Q: The target is a putative amidase domain-containing protein from Bacillota, possibly just one domain of it.

Target sequence: MLKETGYRRKDALLYAKQWALSRNPRYLDFENMGGDCTNFASQCIYAGSGVMNYTPTTGWYYNSGWDRTPSWTGVEYLYKFLVGNRSVGPYAVETEEAGAQPGDIVQLGNADGFYHSPVIVYVSPGHIFVAAHTYDAYMRPLDSYIYEKARFLHIQGVRSW

Starting minibinder: RSFFDFFRRFNPLFRRMEYYAKEIARHGPGRGRRRAVRRFVRLFREAVKRGISDEEIAYVQTMLYKYLDPETARRTFEKLRKLL

In silico complex, binder last:
């Protein structure tokens, strides 16, 4: 029976701090394959979750650079997994900016869609700071990006067997 | 910059594979798609013969995810996996 195991925000943030400006060799670097931002976000979420979802195609897992789901590296696919996941792994709801917490994901978009997945690492009144790959940043102000829209993914928890 | 610029500049096989990934996407199920898939697989087999790296395999999978719906990309990639 699935259990709620909680999202360990501190572990996600420690991972983000450790790897925001470098590359964990356990993971392929996708910078030259369209960007590494969602791969990095997935790594941070996994550090706080401890579990992957191995459902073929629609899950969220990374075994190697070519044995992974599209949700691990793709902005829209990560969104769909997190907000739609009723099974094993992390799950999220879309919230207002005010509901975002350190360890959550913000996605940035324009008229053509969402294209970036920074990890929120610090929040104060009126100010959000992120870590991201491509281009690598740690403690970058969210408002220093040029974007037309944003959505906030509040990770509510993790389910495991 | 561009998703494919780095790899396309250094390996014309991947440029040809990109063409057939788009052809797979353009055709619905049927003879046209099956032909495009066979050509894509043939080019990948040639890349394997030349000593394809893990990074290059990941690039090919990423290419399929870019142009194809996830289930079609998965089925196509399973054919490639058999050659590894």
């Amino acid at each position: 029976m699935l259990k709620e195991t909680g999202y360990r925000r501190k572990d996600a943030l420690l991972y983000a701090k450790q790897w925001a400006l470098s590359r964990n060799p356990r993971y392929l670097d996708f910078e030259n394959m369209g960007g590494d931002c969602t791969n990095f976000a997935s790594q941070c979420i996994y550090a706080g979750s401890g579990v992957m979802n191995y459902t073929p195609t629609t899950g969220w897992y990374y075994n190697s650079g070519w044995d992974r789901t599209p949700s691990w590296t793709g902005v829209e696919y990560l969104y769909k997994f997190l907000v739609g996941n009723r099974s094993v792994g992390p799950y999220a709801v879309e919230t207002e900016e005010a509901g975002a917490q350190p360890g959550d994901i913000v996605q940035l978009g324009n008229a053509d869609g969402f294209y970036h997945s920074p990890v929120i690492v610090y929040v104060s009144p009126g100010h959000i700071f992120v870590a991201a790959h491509t281009y690598d940043a740690y403690m970058r102000p969210l408002d220093s990006y040029i974007y037309e829209k944003a959505r906030f993914l509040h990770i509510q928890g993790v389910r495991s067997w | 910059r561009s998703f494919f610029d780095f790899f396309r500049r250094f390996n014309p096989l991947f440029r040809r594979m990109e063409y057939y990934a788009k052809e797979i996407a353009r055709h619905g199920p049927g003879r046209g798609r099956r032909r495009a898939v066979r050509r894509f697989v043939r080019l990948f087999r040639e890349a394997v013969k030349r000593g394809i790296s893990d990074e290059e395999i990941a690039y090919v999978q990423t290419m399929l995810y870019k142009y194809l719906d996830p289930e079609t990309a998965r089925r196509t990639f399973e054919k490639l996996r058999k050659l590894l």

A: All the structures and binding effects here come from evaluating computer models of the interface, not from measurements.

Q: The first candidate is Y65D. The binder's Y65, in helix 3, hydrogen-bonds to the backbone of target R68 and lies against target R68 and P70. What does aspartate do there?

A: It makes a far poorer predicted binder, with no reliable placement on the target. Aspartate is probably too short to reach that backbone, and it has no ring to cover the proline.

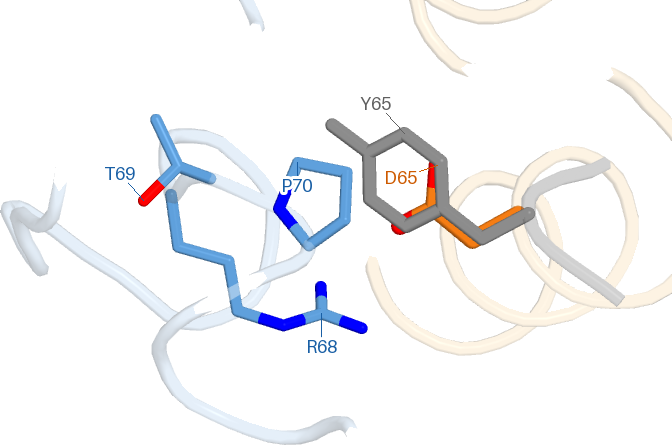
Y65D beside target R68, T69 and P70, with the old side chain in gray, the new one in orange and target residues in blue. Here and below, any dashes link polar atoms that lie close in one sampled model; a bond that most other predictions lack is treated as absent in the text.

Q: What about F3E, Y65H and L84P together? Besides Y65, this replaces two loop residues: F3, which touches target M33, and L84, which touches target W66.

A: This candidate is predicted to bind much more weakly, and its position is uncertain. Histidine keeps a ring but lacks tyrosine's reach, though the loss of either hydrophobic loop contact could also be responsible.

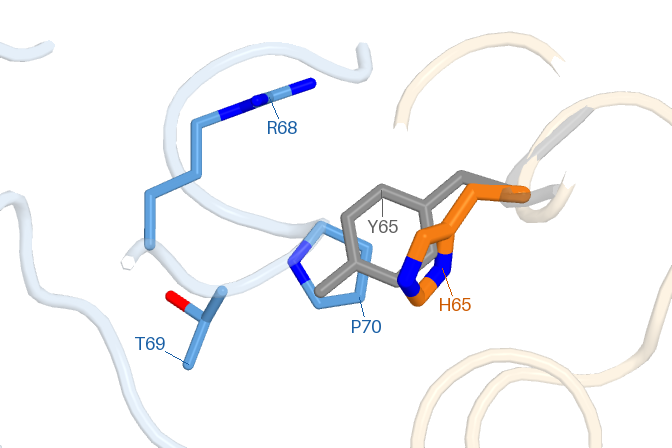
Y65H overlaid on the earlier pose, near target R68, T69 and P70.

Q: The binder's A58, in helix 3, sits against target M33 and G65. How does A58F fare?

A: It is a much poorer predicted binder, and no convincing complex emerges. The helix seems to approach the target so closely here that a phenyl ring has no room.

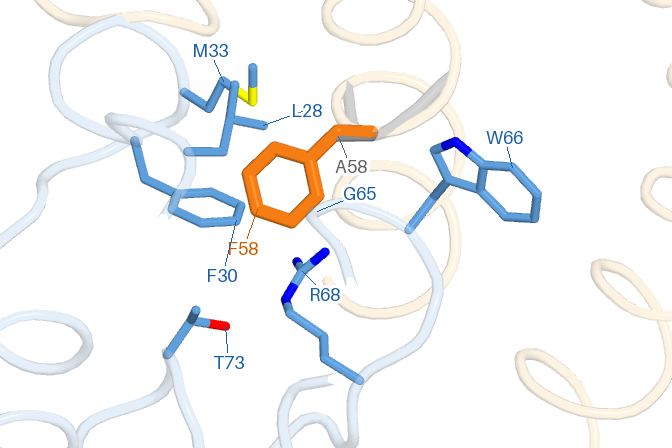
A58F overlaid on the earlier pose, among target L28, F30, M33, G65, W66 and R68.

Q: Take F3M, F7I and F77E. The binder's F3 and F7 both contact target M33, while its F77, in helix 4, rests on target W66.

A: Predicted binding is far weaker, with no settled arrangement. Rings pack well against methionine and tryptophan, and a charge may be unwelcome beside the target's indole, but the three effects cannot be separated.

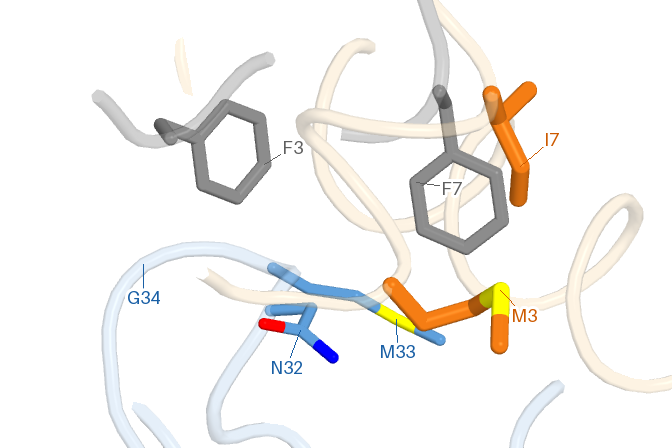
F3M and F7I overlaid on the earlier pose, near target N32, M33 and G34.

Q: I57L swaps one isomer for another in helix 3, where the isoleucine leans on target W66. Does that matter?

A: Yes, the candidate is predicted to bind more weakly. Leucine still touches target W66, but the binder's D54 loses its hydrogen bond to that tryptophan and its L84 loses contact too. The different branching may disturb how these neighbors fit around the ring.

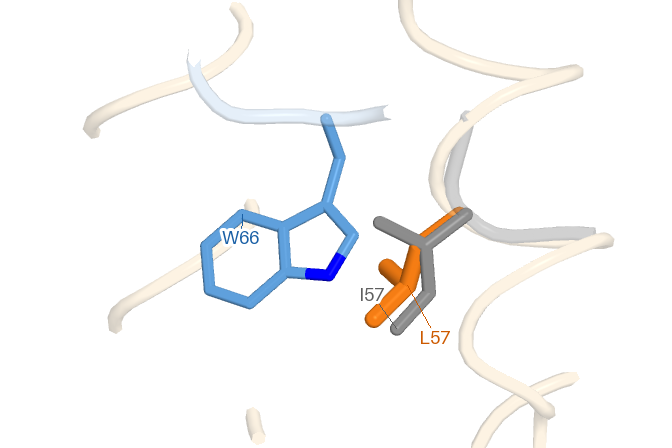
I57L next to target W66.

Q: And Y65Q alone, replacing the tyrosine that bonds to the backbone of target R68 and covers target P70?

A: The result is a far poorer predicted binder that cannot be placed with confidence. Glutamine can form hydrogen bonds, so polarity alone seems insufficient. Together with aspartate and histidine, it suggests a need for tyrosine's long ring and terminal hydroxyl.

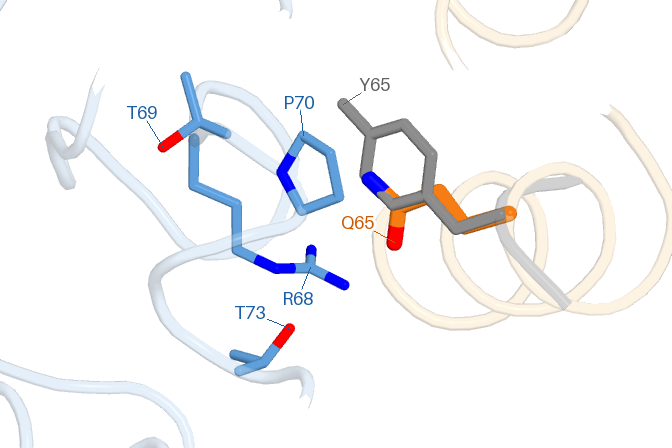
Y65Q overlaid on the earlier pose, near target R68, T69, P70 and T73.

Q: A58N puts a modest polar side chain where alanine meets target M33 and G65. What happens?

A: It is predicted to bind far more weakly, without a dependable pose. Asparagine and phenylalanine differ in chemistry but are both larger than alanine, which points to a limit on size.

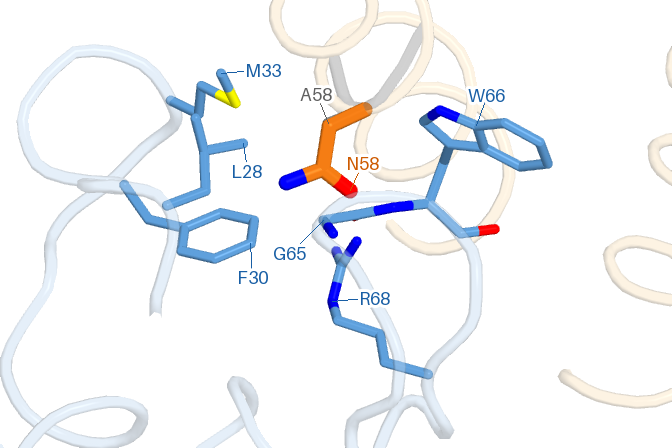
A58N overlaid on the earlier pose, among target L28, F30, M33, G65, W66 and R68.

Q: E55K reverses a charge in helix 3, where the glutamate lies along target L28 and M33. What is the effect?

A: This is a better predicted binder, and it replaces the starting sequence as the working design. Lysine touches the same two residues, so the contacts do not explain the gain. Its hydrocarbon stem may suit them, or its charge may complement the acidic D29 and E31 in that target loop.

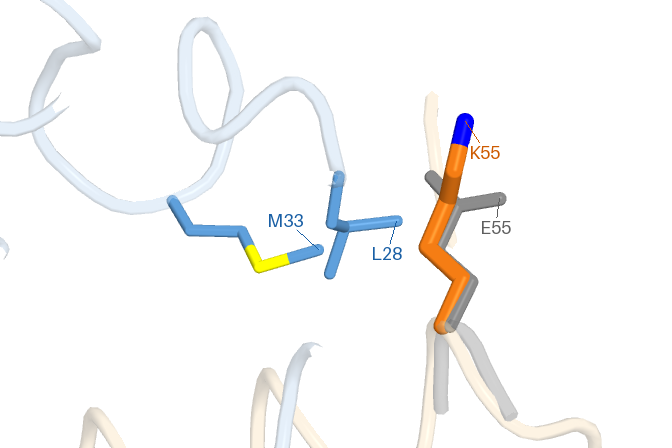
E55K beside target L28 and M33.

Q: With K55 in place, consider L68W. The binder's L68 is a loop residue that only grazes target Y77.

A: The candidate is predicted to bind more weakly than the working design. Tryptophan still only brushes target Y77, although the binder's R74 now packs against target P56 and T57. The contacts give no clear cause; the extra bulk may strain the loop.

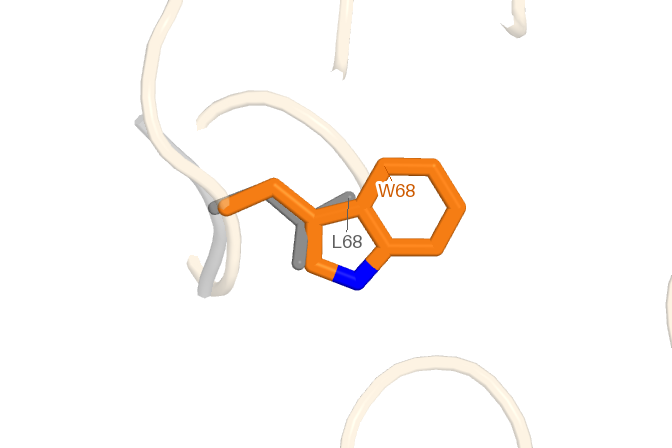
Close-up of L68W, with no target residue near enough to be drawn.

Q: How about F6Y, R74Y and R75E? The binder's F6, in a loop, contacts target N32. In helix 4, R74 hardly touches target T57 in the working design, and R75 has no lasting contact.

A: It is predicted to bind about as tightly, so the working design stands. Y6 keeps the contact with target N32, Y74 rests on target P56, and E75 stays clear of the target. The binder's E71 loses its hydrogen bond to target T57, which may offset the new packing.

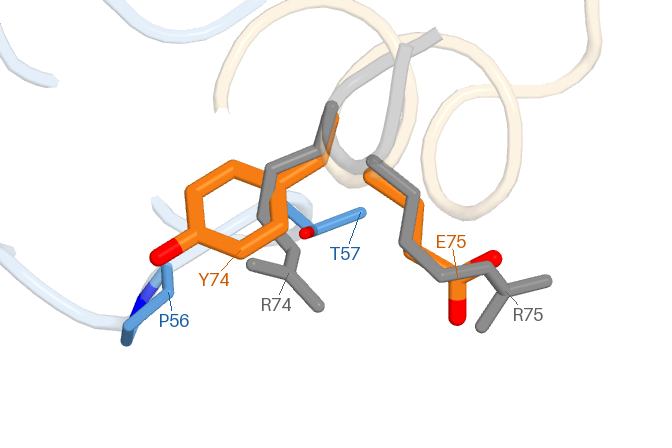
R74Y and R75E near target P56 and T57.

Q: Another candidate combines L68I, P70L and F77L. The binder's L68 skims target Y77, its P70 in helix 4 nestles against target P70 and Y77, and its F77 meets target W66.

A: That is a much poorer predicted binder, with no trustworthy pose. All three positions stay hydrophobic, so shape probably matters. Losing proline's rigidity or the ring against target W66 could each contribute.

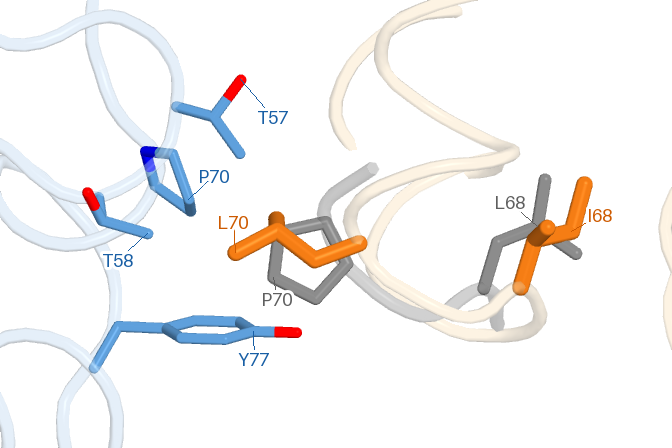
P70L and L68I near target T57, T58, P70 and Y77.

Q: The binder's T62, in helix 3, hydrogen-bonds to target R68. What comes of T62W?

A: It is predicted to bind much more weakly. Tryptophan bonds to the backbone of target M33 and packs against target M33 and G34, while the binder's A58 gains contact with target W66. However, the hydrogen bonds from binder positions 61, 62 and 65 to target R68 all disappear. That network appears to be worth more than the new contacts.

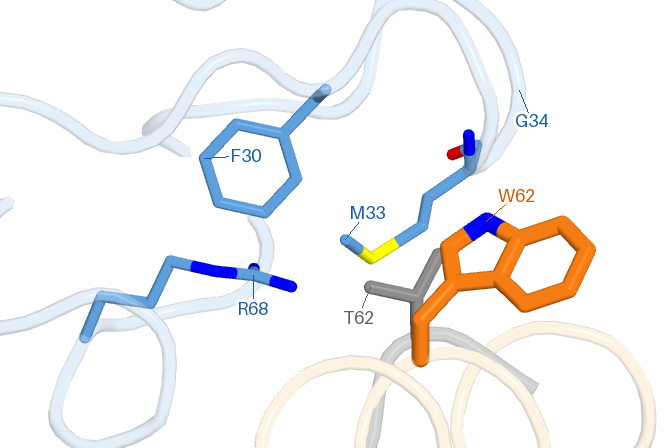
T62W among target F30, M33, G34 and R68.

Q: What about R1L, Q61V and E71Q? The binder's R1 just reaches target N32, and its E71 bonds to target T57. Its Q61, in helix 3, lies on target W66 and hydrogen-bonds to both that residue's backbone and target R68.

A: This candidate is a far poorer predicted binder. It adopts a different pose, with V61 against target M139 and neither L1 nor Q71 in steady contact. Valine cannot make glutamine's hydrogen bonds, so Q61V is a plausible cause, though it is not isolated here.

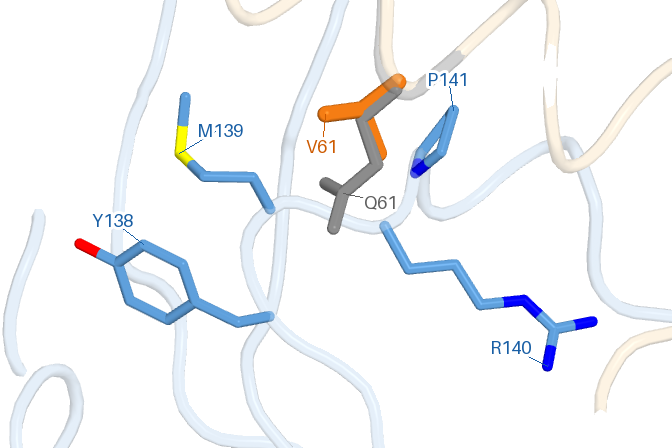
Q61V with the old binder overlaid on the new pose, near target Y138, M139, R140 and P141.

Q: Suppose F7M, T62L and L84Y come together. The original residues meet target M33, R68 and W66, respectively.

A: Predicted binding is much weaker, and the models offer no firm placement. Leucine, like tryptophan, lacks the threonine hydroxyl that bonds to target R68. The two loop substitutions may add to the loss.

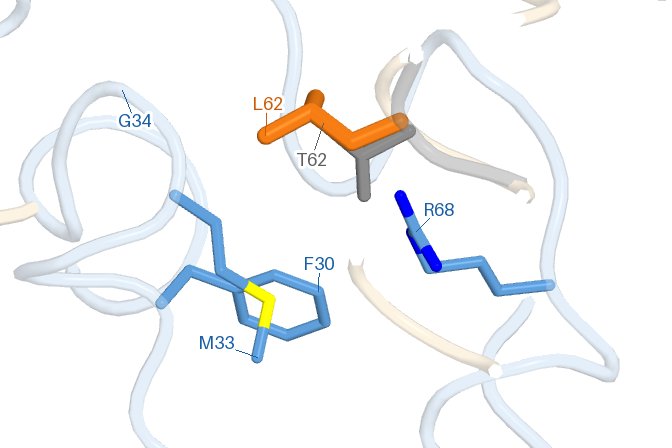
T62L overlaid on the earlier pose, near target F30, M33, G34 and R68.

Q: And F6R, V41L and T62A? The binder's F6 touches target N32, its V41 in helix 2 has no regular target contact, and its T62 bonds to target R68.

A: The candidate is predicted to bind far more weakly, with its pose unresolved. Alanine is unlikely to crowd anything, so the missing hydroxyl is what the three replacements of T62 share. That fits a role for the hydrogen bond, although F6R and V41L could also matter.

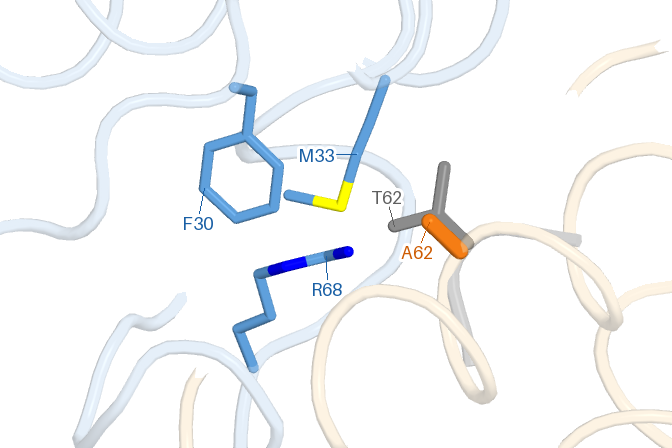
T62A near target F30, M33 and R68.

Q: Q61E keeps the shape of the glutamine that packs on target W66 and bonds to its backbone and to target R68. What does the added charge do?

A: It gives a much poorer predicted binder with no credible pose, even though glutamate might seem a natural partner for arginine. Glutamine both donates and accepts hydrogen bonds. Glutamate, like valine, has no side-chain donor, which the backbone of target W66 probably requires.

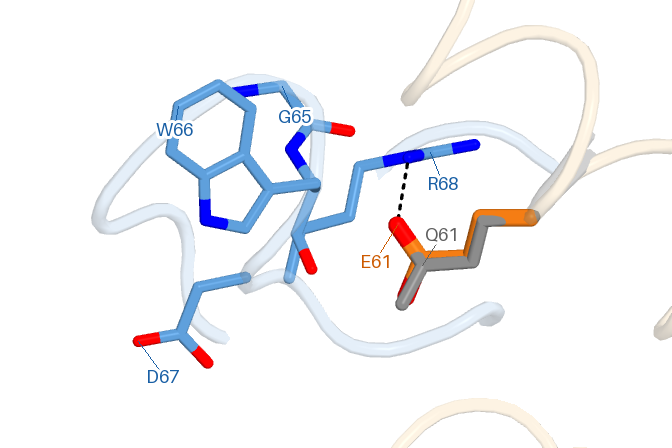
Q61E beside target G65, W66, D67 and R68.

Q: How do F6Y, N11A and L68V fare together? The binder's F6 contacts target N32, its N11 in helix 1 has no steady partner on the target, and its L68 grazes target Y77.

A: This candidate is predicted to bind more tightly and becomes the working design. Y6 still meets target N32, A11 makes no lasting contact, and V68 only brushes target Y77, while the binder's K55 loses touch with target L28. These contacts do not account for the gain. Alanine may steady the helix or valine may suit the loop, but no single substitution can take the credit.

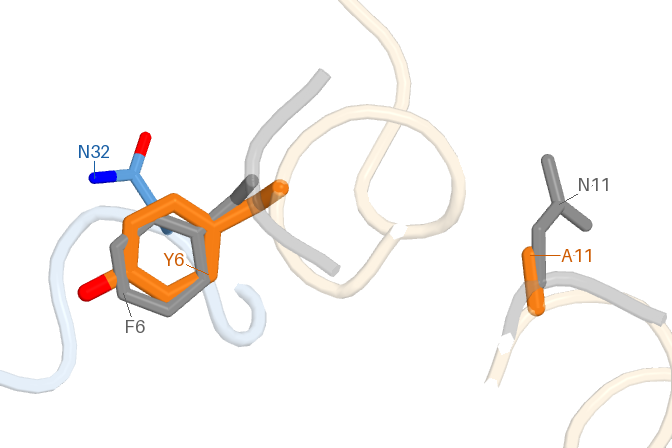
F6Y and N11A, shown with target N32.

Q: Which design is best overall?

A: The one carrying F6Y, N11A, E55K and L68V. It is a far better predicted binder than the start, and its interface is modeled with confidence.

Final sequence: RSFFDYFRRFAPLFRRMEYYAKEIARHGPGRGRRRAVRRFVRLFREAVKRGISDKEIAYVQTMLYKYVDPETARRTFEKLRKLL

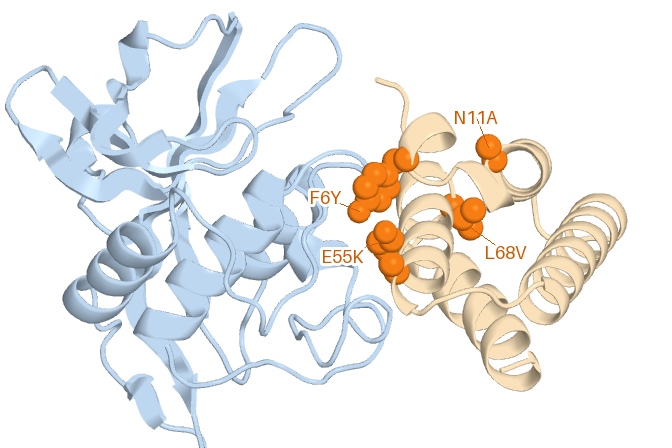
The final complex, with the target in pale blue, the binder in pale orange and side chains that differ from the start as orange spheres.

Q: What does this target want from a binder?

A: The predictions favor a helix 3 that fits closely against the target's W66 and R68. On the binder, that means a small alanine at 58, glutamine at 61 to donate and accept hydrogen bonds, threonine's hydroxyl at 62, and tyrosine at 65 to reach the target backbone and cover target P70.

Around that core, the favored design surrounds target W66 with D54, I57, F77, R81 and L84, and meets target M33 with F7, K55 and Y59. Its P70 packs against target P70 and Y77, while its E71 and R74 bond to target T57. Isoleucine is preferred to leucine at 57 and lysine to glutamate at 55; support for the other surrounding residues is less direct.

The predictions argue against enlarging binder position 58, placing an acid at 61 or 65, or putting tryptophan at 62 or 68. Above all, they disfavor giving up the hydrogen bonds to target R68, even in exchange for more packing.